A binder at this site on the citrate lyase acyl carrier protein (ACP) of a Spirochaetota bacterium has to deal with charged, polar and greasy surfaces lying side by side. It must cover exposed hydrocarbon without stranding nearby polar groups, which need new partners once they lose their water.

The target sequence, which may be one domain of the protein: MVEEPGFLLFPAWSCSVMEVSAGFMTKQDALVRFSDENCTLQLEVRSSVSGLFGKAVRKAAGEELSRLNVINGRVWIEDNHALDFVIRARIQAVVMEMREAGCKV

The starting design, a 121-residue nanobody: QVQLVESGGGLVQAGGSLRLSCTASGYSSSPNTMAWYRQAPGKERELVAAINRDGDPIYADSVKGRFTISRDNTKNTVSLQMDSLKPEDTAVYYCNAIYIDDEDYDIYSFWGQGTQVTVSS

Predicted starting complex, target first:
């Protein structure tokens, strides 16, 4: 869609949700998506590994979000055997991108 | 059950100071992050300040340099020292605590009932 000077954005859309992502569903990686939804922090994880490894992904992500002082928004992680440091790096990437865009997260 | 008990709100003249306090209880571990939000009539709730377990704070631009957040992890208490208050700071201030459970690593968030801060000109 091409935005032209004559197009108007209605004021009711001033609170539009932004979403950013980092990573891929490839082996030993995870796709992390972060939305600046107006909600208390939510973390959803889908992992291709057993529930035990899903907890490890949740732990790494939650700890990194806490370290970065993220307190609202929604995070989705689709994990395909990512190592701990990969999870933390993808979390950091989406948080930094959201903050650079001026979103309050 | 988790409870957040806020105190320290009130009426103050512009240029004055107030100190808000909030104590979290009812969870087996301390909160990972504690925060203050505020909501003025007719406006959306906005973050004022947050602080993690390491004591690293963040502030909204509108309060930076005037407000100071701190926490006592042994008492699960967060405080907000508000100096150089302006009428624009008038709002209901809410305490927020975020926990990462030690067993399932789910994220849980709890709110206080709010305390009124009114700054008269």
């Amino acid at each position: 869609m091409v935005e032209e000077p004559g197009f108007l954005l209605f004021p009711a859309w001033s609170c539009s949700v932004m979403e950013v992502s980092a990573g891929f569903m490839t082996k030993q990686d995870a796709l992390v998506r972060f939305s600046d939804e107006n909600c208390t922090l939510q973390l959803e994880v889908r992992s291709s590994v057993s529930g035990l490894f899903g907890k490890a992904v949740r732990k790494a992500a939650g700890e990194e979000l806490s370290r970065l002082n993220v307190i609202n928004g929604r995070v989705w992680i689709e994990d395909n055997h990512a190592l701990d440091f990969v999870i933390r790096a993808r979390i950091q990437a989406v948080v930094m991108e959201m903050r650079e865009a001026g979103c309050k997260v | 059950q988790v409870q957040l008990v806020e105190s320290g709100g009130g009426l103050v003249q512009a240029g004055g100071s107030l100190r808000l306090s909030c104590t979290a209880s009812g969870y087996s571990s301390s909160p990972n992050t504690m925060a203050w939000y505020r909501q003025a009539p007719g406006k959306e709730r906005e973050l004022v300040a947050a602080i993690n377990r390491d004591g690293d704070p963040i502030y909204a631009d509108s309060v930076k340099g005037r407000f100071t957040i701190s926490r006592d992890n042994t008492k699960n208490t967060v405080s907000l020292q508000m100096d150089s208050l302006k009428p624009e700071d008038t709002a209901v201030y809410y305490c927020n605590a975020i926990y990462i459970d030690d067993e399932d690593y789910d994220i849980y968030s709890f709110w206080g009932q709010g305390t009124q801060v009114t700054v008269s000109s």

Numbering runs sequentially along each chain and follows no antibody scheme. All structures and binding effects here were computed, and however reasonable they look, none was measured.

On the target, a helical stretch presented K55, R58, K59, G62, S66 and R67, followed by a loop bearing N69, I71 and N72. Nearby lay N38, T40, L41 and L43. The nanobody's CDR3 reached the helix and the two leucines, CDR2 met R67 and N69, and residues from the framework and all three CDRs gathered around I71.

## N52→A in CDR2

N52→A made the starting design a poorer predicted binder. The asparagine had hydrogen-bonded to the backbone of target R67, and its own backbone had bonded to N69. Alanine only rested against N69. The pose shifted, binder Y37 lost target I71 and N72, and binder K64 approached the like-charged target K104. The amide probably helped hold the nanobody in register. The mutation was dropped.

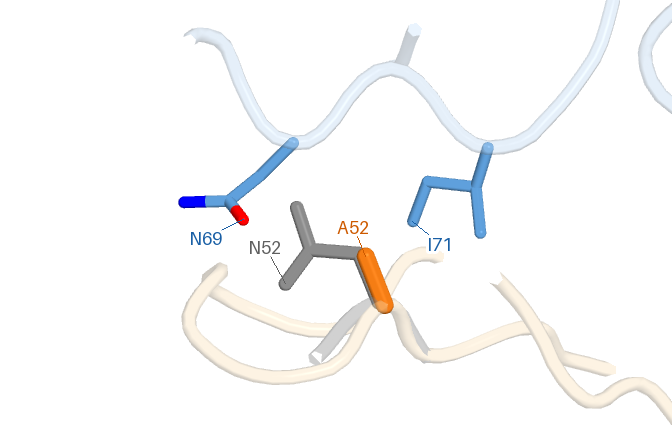
N52→A near target N69 and I71, with the old binder laid onto the new pose, the old side chain gray, the new one orange and target residues blue. In every panel, a dashed line is a polar contact in that particular model; the text counts only contacts that most of the models share.

## I51→R in CDR2

I51→R brought a large predicted loss and was discarded. Both side chains only grazed target N69, so the contacts do not explain the result. This position usually points into a nanobody's core, where a long, charged arginine might disturb the packing that supports CDR2.

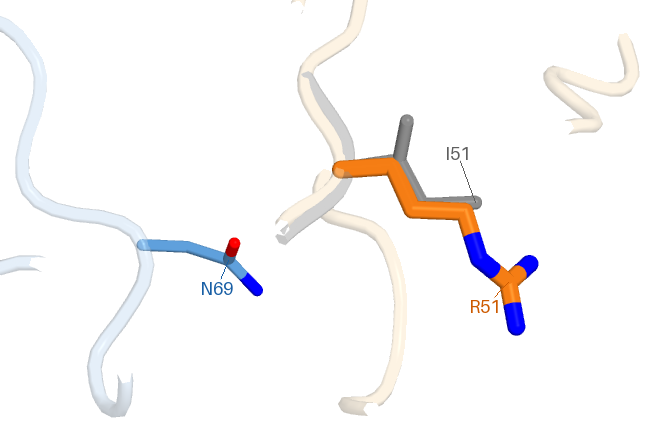
I51→R near target N69, with the old binder laid onto the new pose.

## I100→F in CDR3

With I100→F, the modelled interface deteriorated. Isoleucine had sat against target G62, where the lack of a side chain leaves the helix surface exposed. Phenylalanine also reached L41, L65 and S66, but the pose moved. Although binder N32 gained a hydrogen bond to S66, Y37 lost I71 and N72, and N52 lost the R67 backbone. The ring seems to have been too bulky to fit without displacing other contacts, and isoleucine stayed.

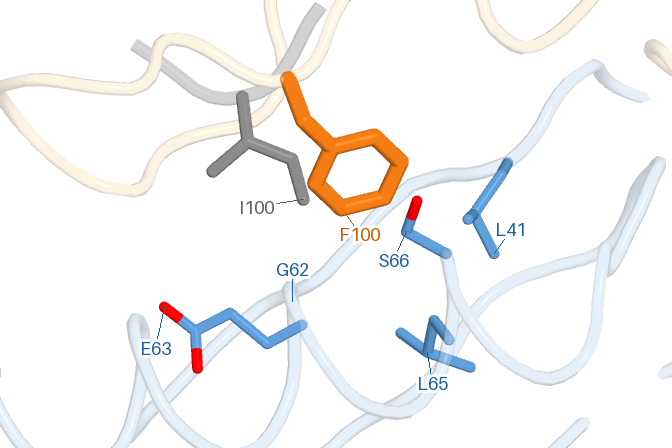
I100→F among target L41, G62, E63, L65 and S66.

## I107→L in CDR3

I107→L left predicted binding about where it was. Leucine lay against target L41 and L43 just as isoleucine had, suggesting that this greasy patch accepts either branching pattern. The starting design remained the best design so far.

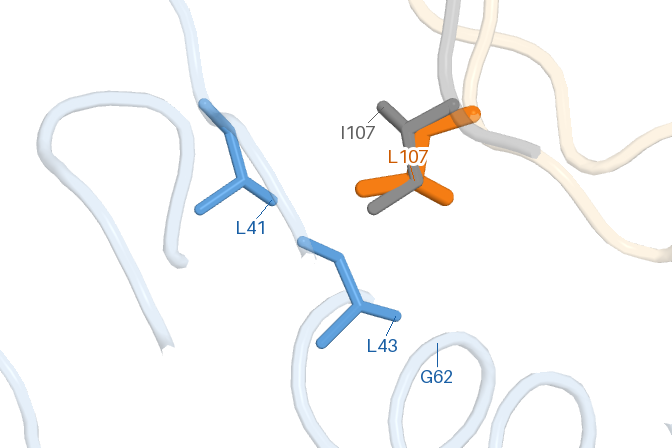
I107→L with target L41, L43 and G62.

## I98→L in CDR3

I98→L was predicted to boost binding. Isoleucine had packed against target I71, whereas leucine touched both I71 and L41. Branching one carbon farther from the backbone apparently let it bridge these hydrophobic residues. Binder E44 and the backbone of R45 also gained hydrogen bonds to target N38, and the backbone of A50 gained one to N69, while Y37 slipped off I71. This mutant became the best design so far, and L98 was carried forward.

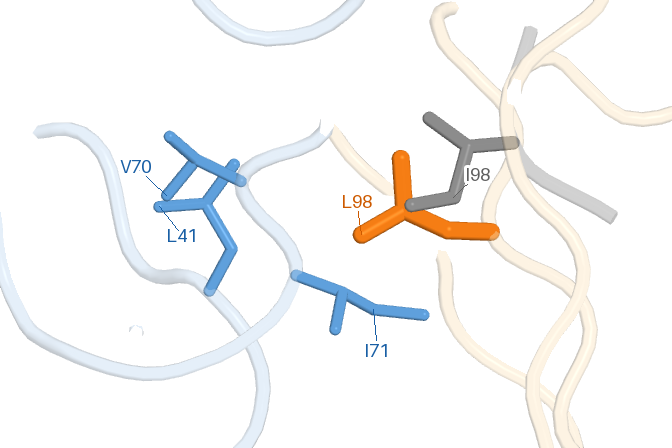
I98→L with target L41, V70 and I71.

## A50→L in CDR2

A50→L, added to the L98 design, was predicted to diminish binding. Alanine's backbone hydrogen bond to target N69 gave way to leucine packing against N69 and I71. Binder N52 gained a bond to N69, but R45 lost its bond to target N38. The larger side chain may have crowded a loop that needs to be approached closely, so that extra packing did not pay. Alanine was retained.

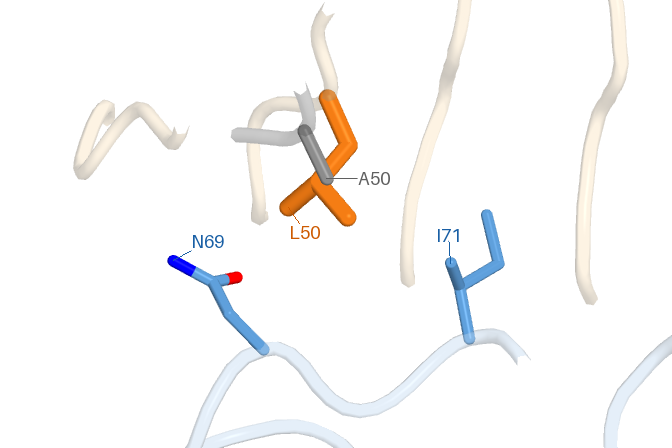
A50→L beside target N69 and I71.

## N52→H in CDR2

N52→H gave a predicted loss against the L98 design and was not kept. Asparagine was by then hydrogen-bonding to the backbone of target S66 and R67, but histidine merely leaned on N69. The pose shifted, and the backbones of binder R45, A50 and E103 lost their bonds to target N38, N69 and K55, respectively. Taken with the alanine mutant, this suggests that the position depends on the amide's particular reach and geometry, which even a polar ring did not reproduce.

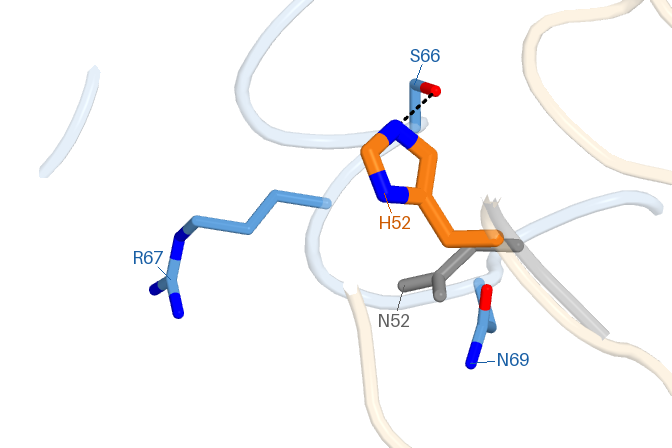
N52→H with target S66, R67 and N69.

## D106→E in CDR3

D106→E made no appreciable difference to the modelled interface. Both acids formed a salt bridge with target R58, whose flexible side chain could presumably adjust to the extra methylene. Aspartate stayed. Because both residues are negative, the comparison did not test what the charge itself was worth.

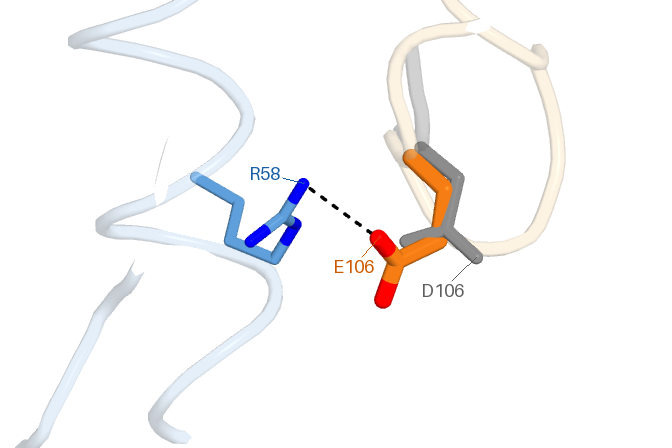
D106→E facing target R58.

## Y105→F in CDR3

Y105→F was an equally good predicted binder and was not adopted. Phenylalanine kept tyrosine's packing against target K55, R58 and K59, whose long side chains offer hydrocarbon beneath their charged tips. The backbone hydrogen bonds from position 105 to R58 and from binder E103 to K55 disappeared at no evident cost. The ring therefore seemed to matter more than its hydroxyl.

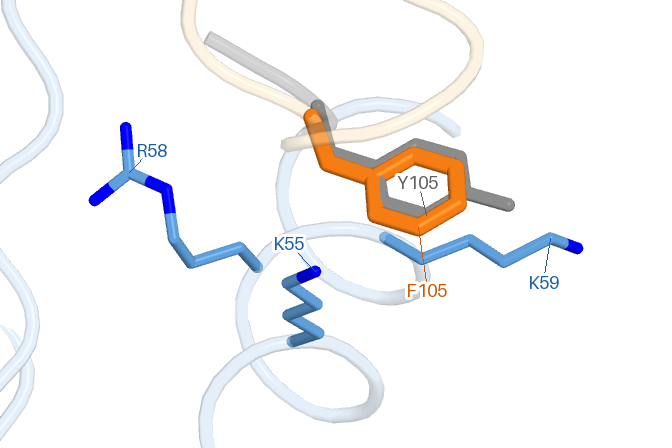
Y105→F against target K55, R58 and K59.

## T33→N in CDR1

With T33→N, the modelled interface improved over that of the L98 design. Threonine had simply packed against target I71. Asparagine kept that contact, added packing on S66, and hydrogen-bonded to S66, its backbone and N69. An amide both donates and accepts hydrogen bonds, which probably suited this polar junction of helix and loop.

The neighbouring contacts rearranged too. Binder Y37 regained I71, the backbone bond to N69 passed from A50 to I51, and N52 gave up its bond to S66 and its packing on N69. The T33→N/I98→L mutant became the best design so far.

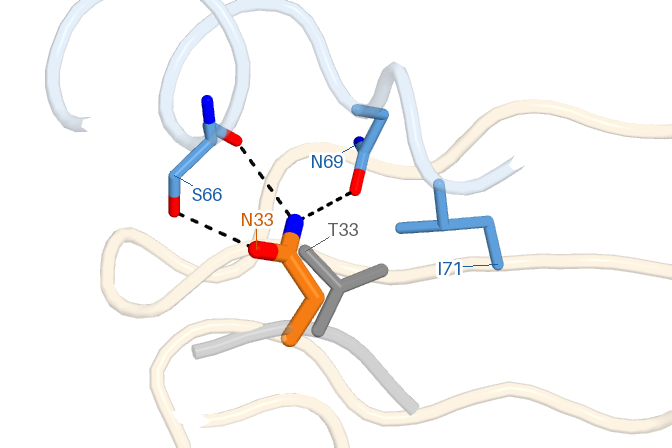
T33→N with target S66, N69 and I71.

## E103→Y in CDR3

E103→Y had a neutral predicted effect on the double mutant. Glutamate only brushed target K55, and tyrosine did no more. The side chain appeared too peripheral for either a charge or a ring to count, and glutamate was left in place.

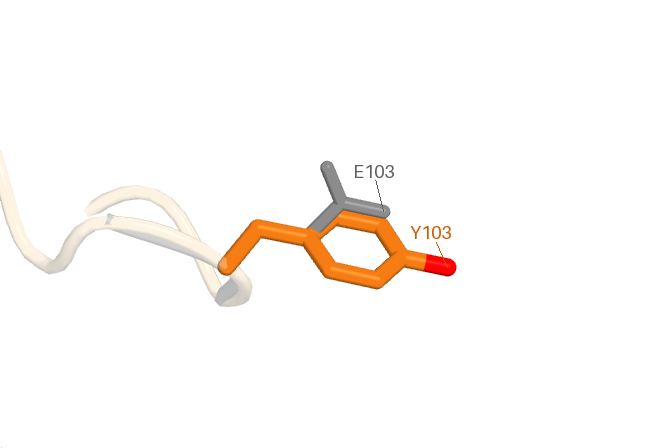
E103→Y, with no target residue close enough to be drawn.

## D54→R in CDR2

D54→R produced neither a predicted gain nor a loss. Aspartate had no lasting contact with the target, while arginine put a positive charge near target R67. Water may have screened the repulsion at this edge of the interface. The mutation was not carried forward.

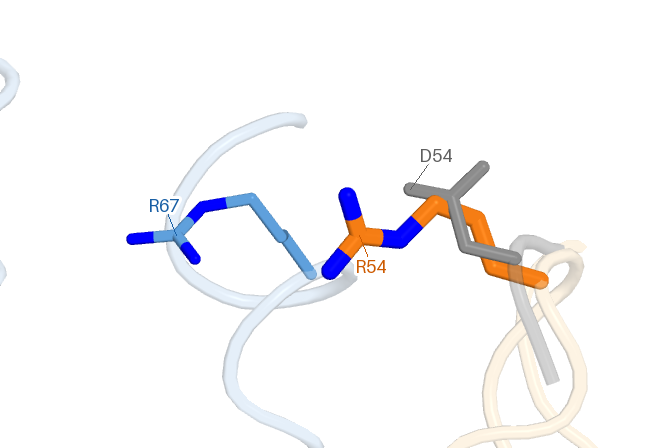
D54→R near target R67.

## I100→V in CDR3

After I100→V, predicted binding held steady. Valine still covered target G62, although binder A50 lost its packing against I71. Unlike phenylalanine, a slightly smaller aliphatic residue apparently fitted the space over the helix. It offered no advantage, so I100 remained.

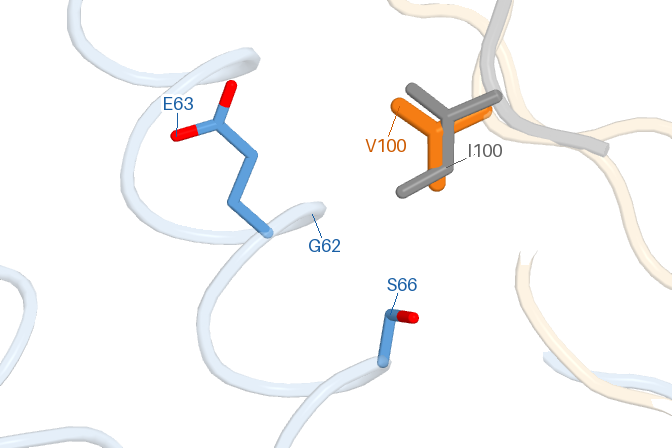
I100→V with target G62, E63 and S66.

## S109→T in CDR3

S109→T left the modelled interface essentially as good as before. Either small hydroxyl-bearing residue rested against target T40. The added methyl group found no new partner and seemed to cause no crowding. Serine was kept.

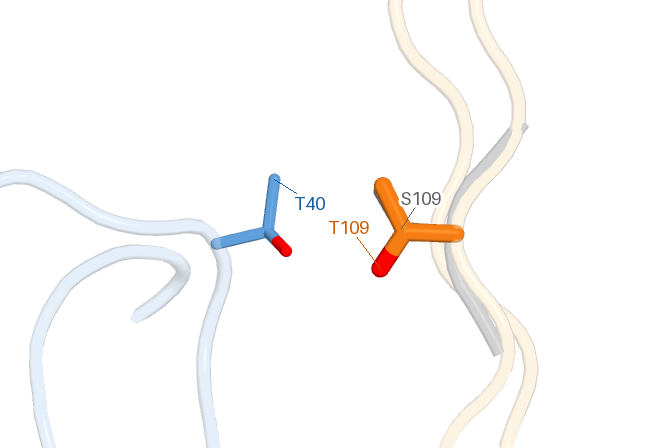
S109→T beside target T40.

## I100→Q in CDR3

I100→Q made a far poorer predicted binder and was rejected. Glutamine abandoned the packing against target G62 and only skimmed K59 and E63. The pose shifted, and binder Y105 lost its backbone hydrogen bond to R58. A flexible, polar side chain probably gains little from lying against this bare patch of helix. Together with the phenylalanine and valine mutants, this pointed to a need for something both compact and nonpolar.

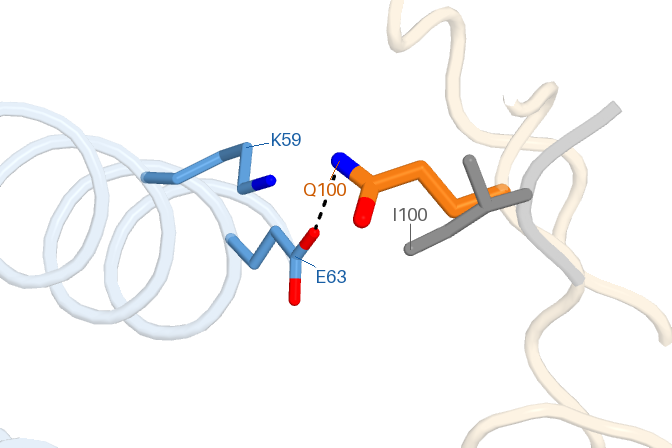
I100→Q near target K59 and E63, with the old binder laid onto the new pose.

## P57→A in CDR2

P57→A scarcely altered predicted binding and was not retained. Proline and alanine each made only glancing contact with target N69. Proline's restraint on the backbone did not seem necessary for presenting this part of CDR2.

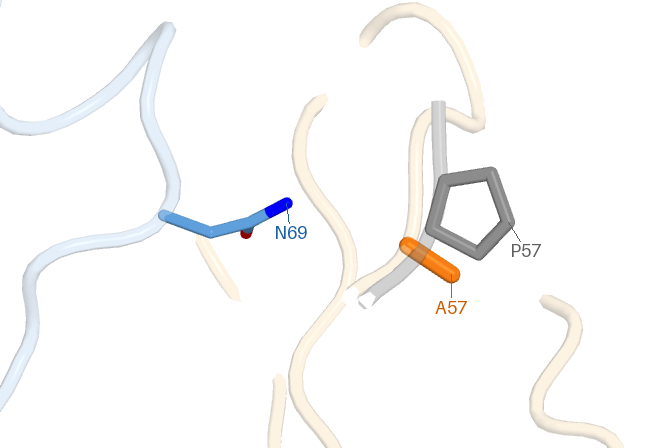
P57→A near target N69.

## D104→Y in CDR3

D104→Y came out level with the best design so far in predicted binding. Aspartate had hardly touched target K55 and R58. With tyrosine, the backbone at this position hydrogen-bonded to R58, and that of binder E103 bonded to K55. Such exposed bonds compete with water, which may be why they brought no net benefit. Aspartate stayed.

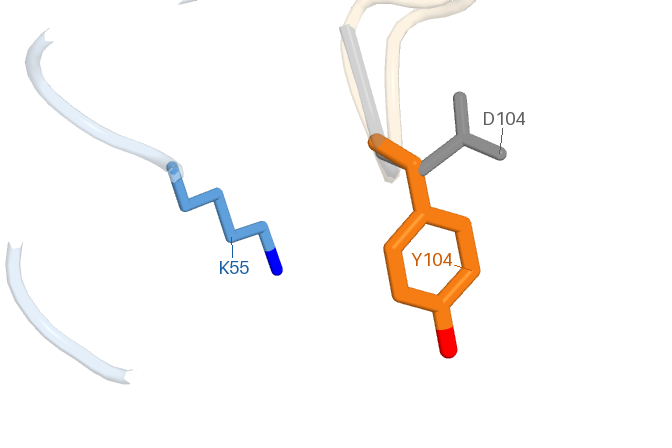
D104→Y near target K55.

## I58→T in CDR2

I58→T caused no clear change in predicted binding and was set aside. Threonine preserved isoleucine's packing against target N69, while binder A35 gained contact with I71 and the backbone of A50 bonded to N69 again. Both residues branch at the beta carbon, and that shared shape may have been enough against a polar partner.

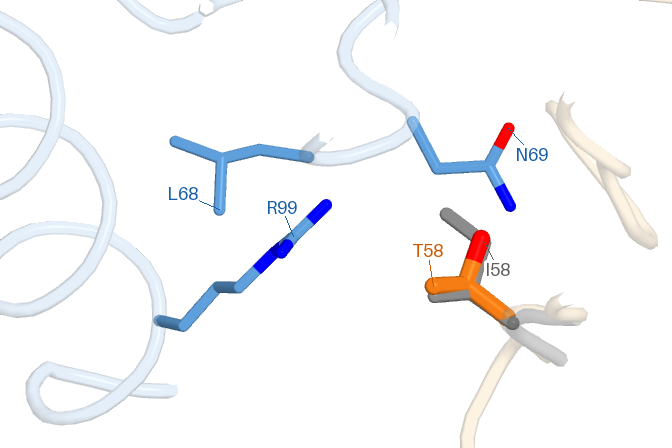
I58→T with target L68, N69 and R99.

## The final design

The best design overall was T33→N/I98→L, a far better predicted binder than the starting nanobody, with a confidently modelled interface.

Its sequence: QVQLVESGGGLVQAGGSLRLSCTASGYSSSPNNMAWYRQAPGKERELVAAINRDGDPIYADSVKGRFTISRDNTKNTVSLQMDSLKPEDTAVYYCNALYIDDEDYDIYSFWGQGTQVTVSS

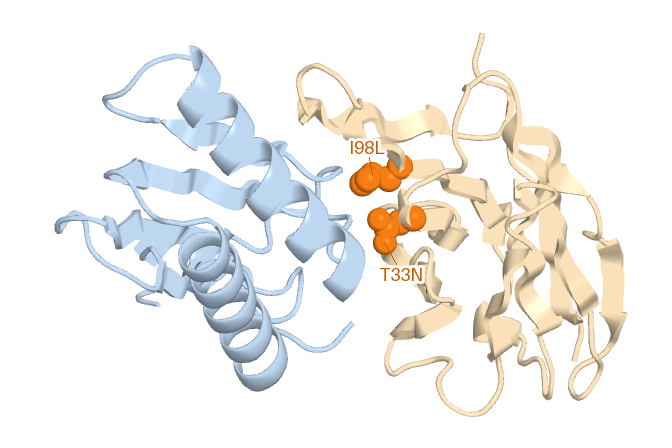
The whole final complex, with the target pale blue, the binder pale orange and the side chains at mutated positions 33 and 98 as orange spheres.

## What the target wants

The predictions favor hydrophobic cover for target I71, L41 and L43. Binder L98 bridged I71 and L41, with Y37, L47 and A50 also surrounding I71, and either isoleucine or leucine at 107 served L41 and L43. Over target G62, the preference was for a compact aliphatic residue, isoleucine or valine, at binder position 100.

Around target S66, R67 and N69, the models favor well-placed amides. Asparagines at binder positions 33 and 52 supplied these, supported by backbone hydrogen bonds from CDR2. Along the basic helix, either tyrosine or phenylalanine at 105 lay on K55, R58 and K59, and either acid at 106 paired with R58, although neither the ring nor the charge was ever removed. Framework contacts with target N38, T40 and N72 completed the interface.

The predictions argue against a bulky ring or a polar side chain at binder position 100, enlarging A50, replacing N52, and putting arginine at 51. Positions 54, 57, 58, 103, 104 and 109 tolerated the substitutions tried without benefiting. Added contacts alone were a poor guide: the predicted gains came from similarly sized side chains that reached new partners of matching chemistry without shifting the pose.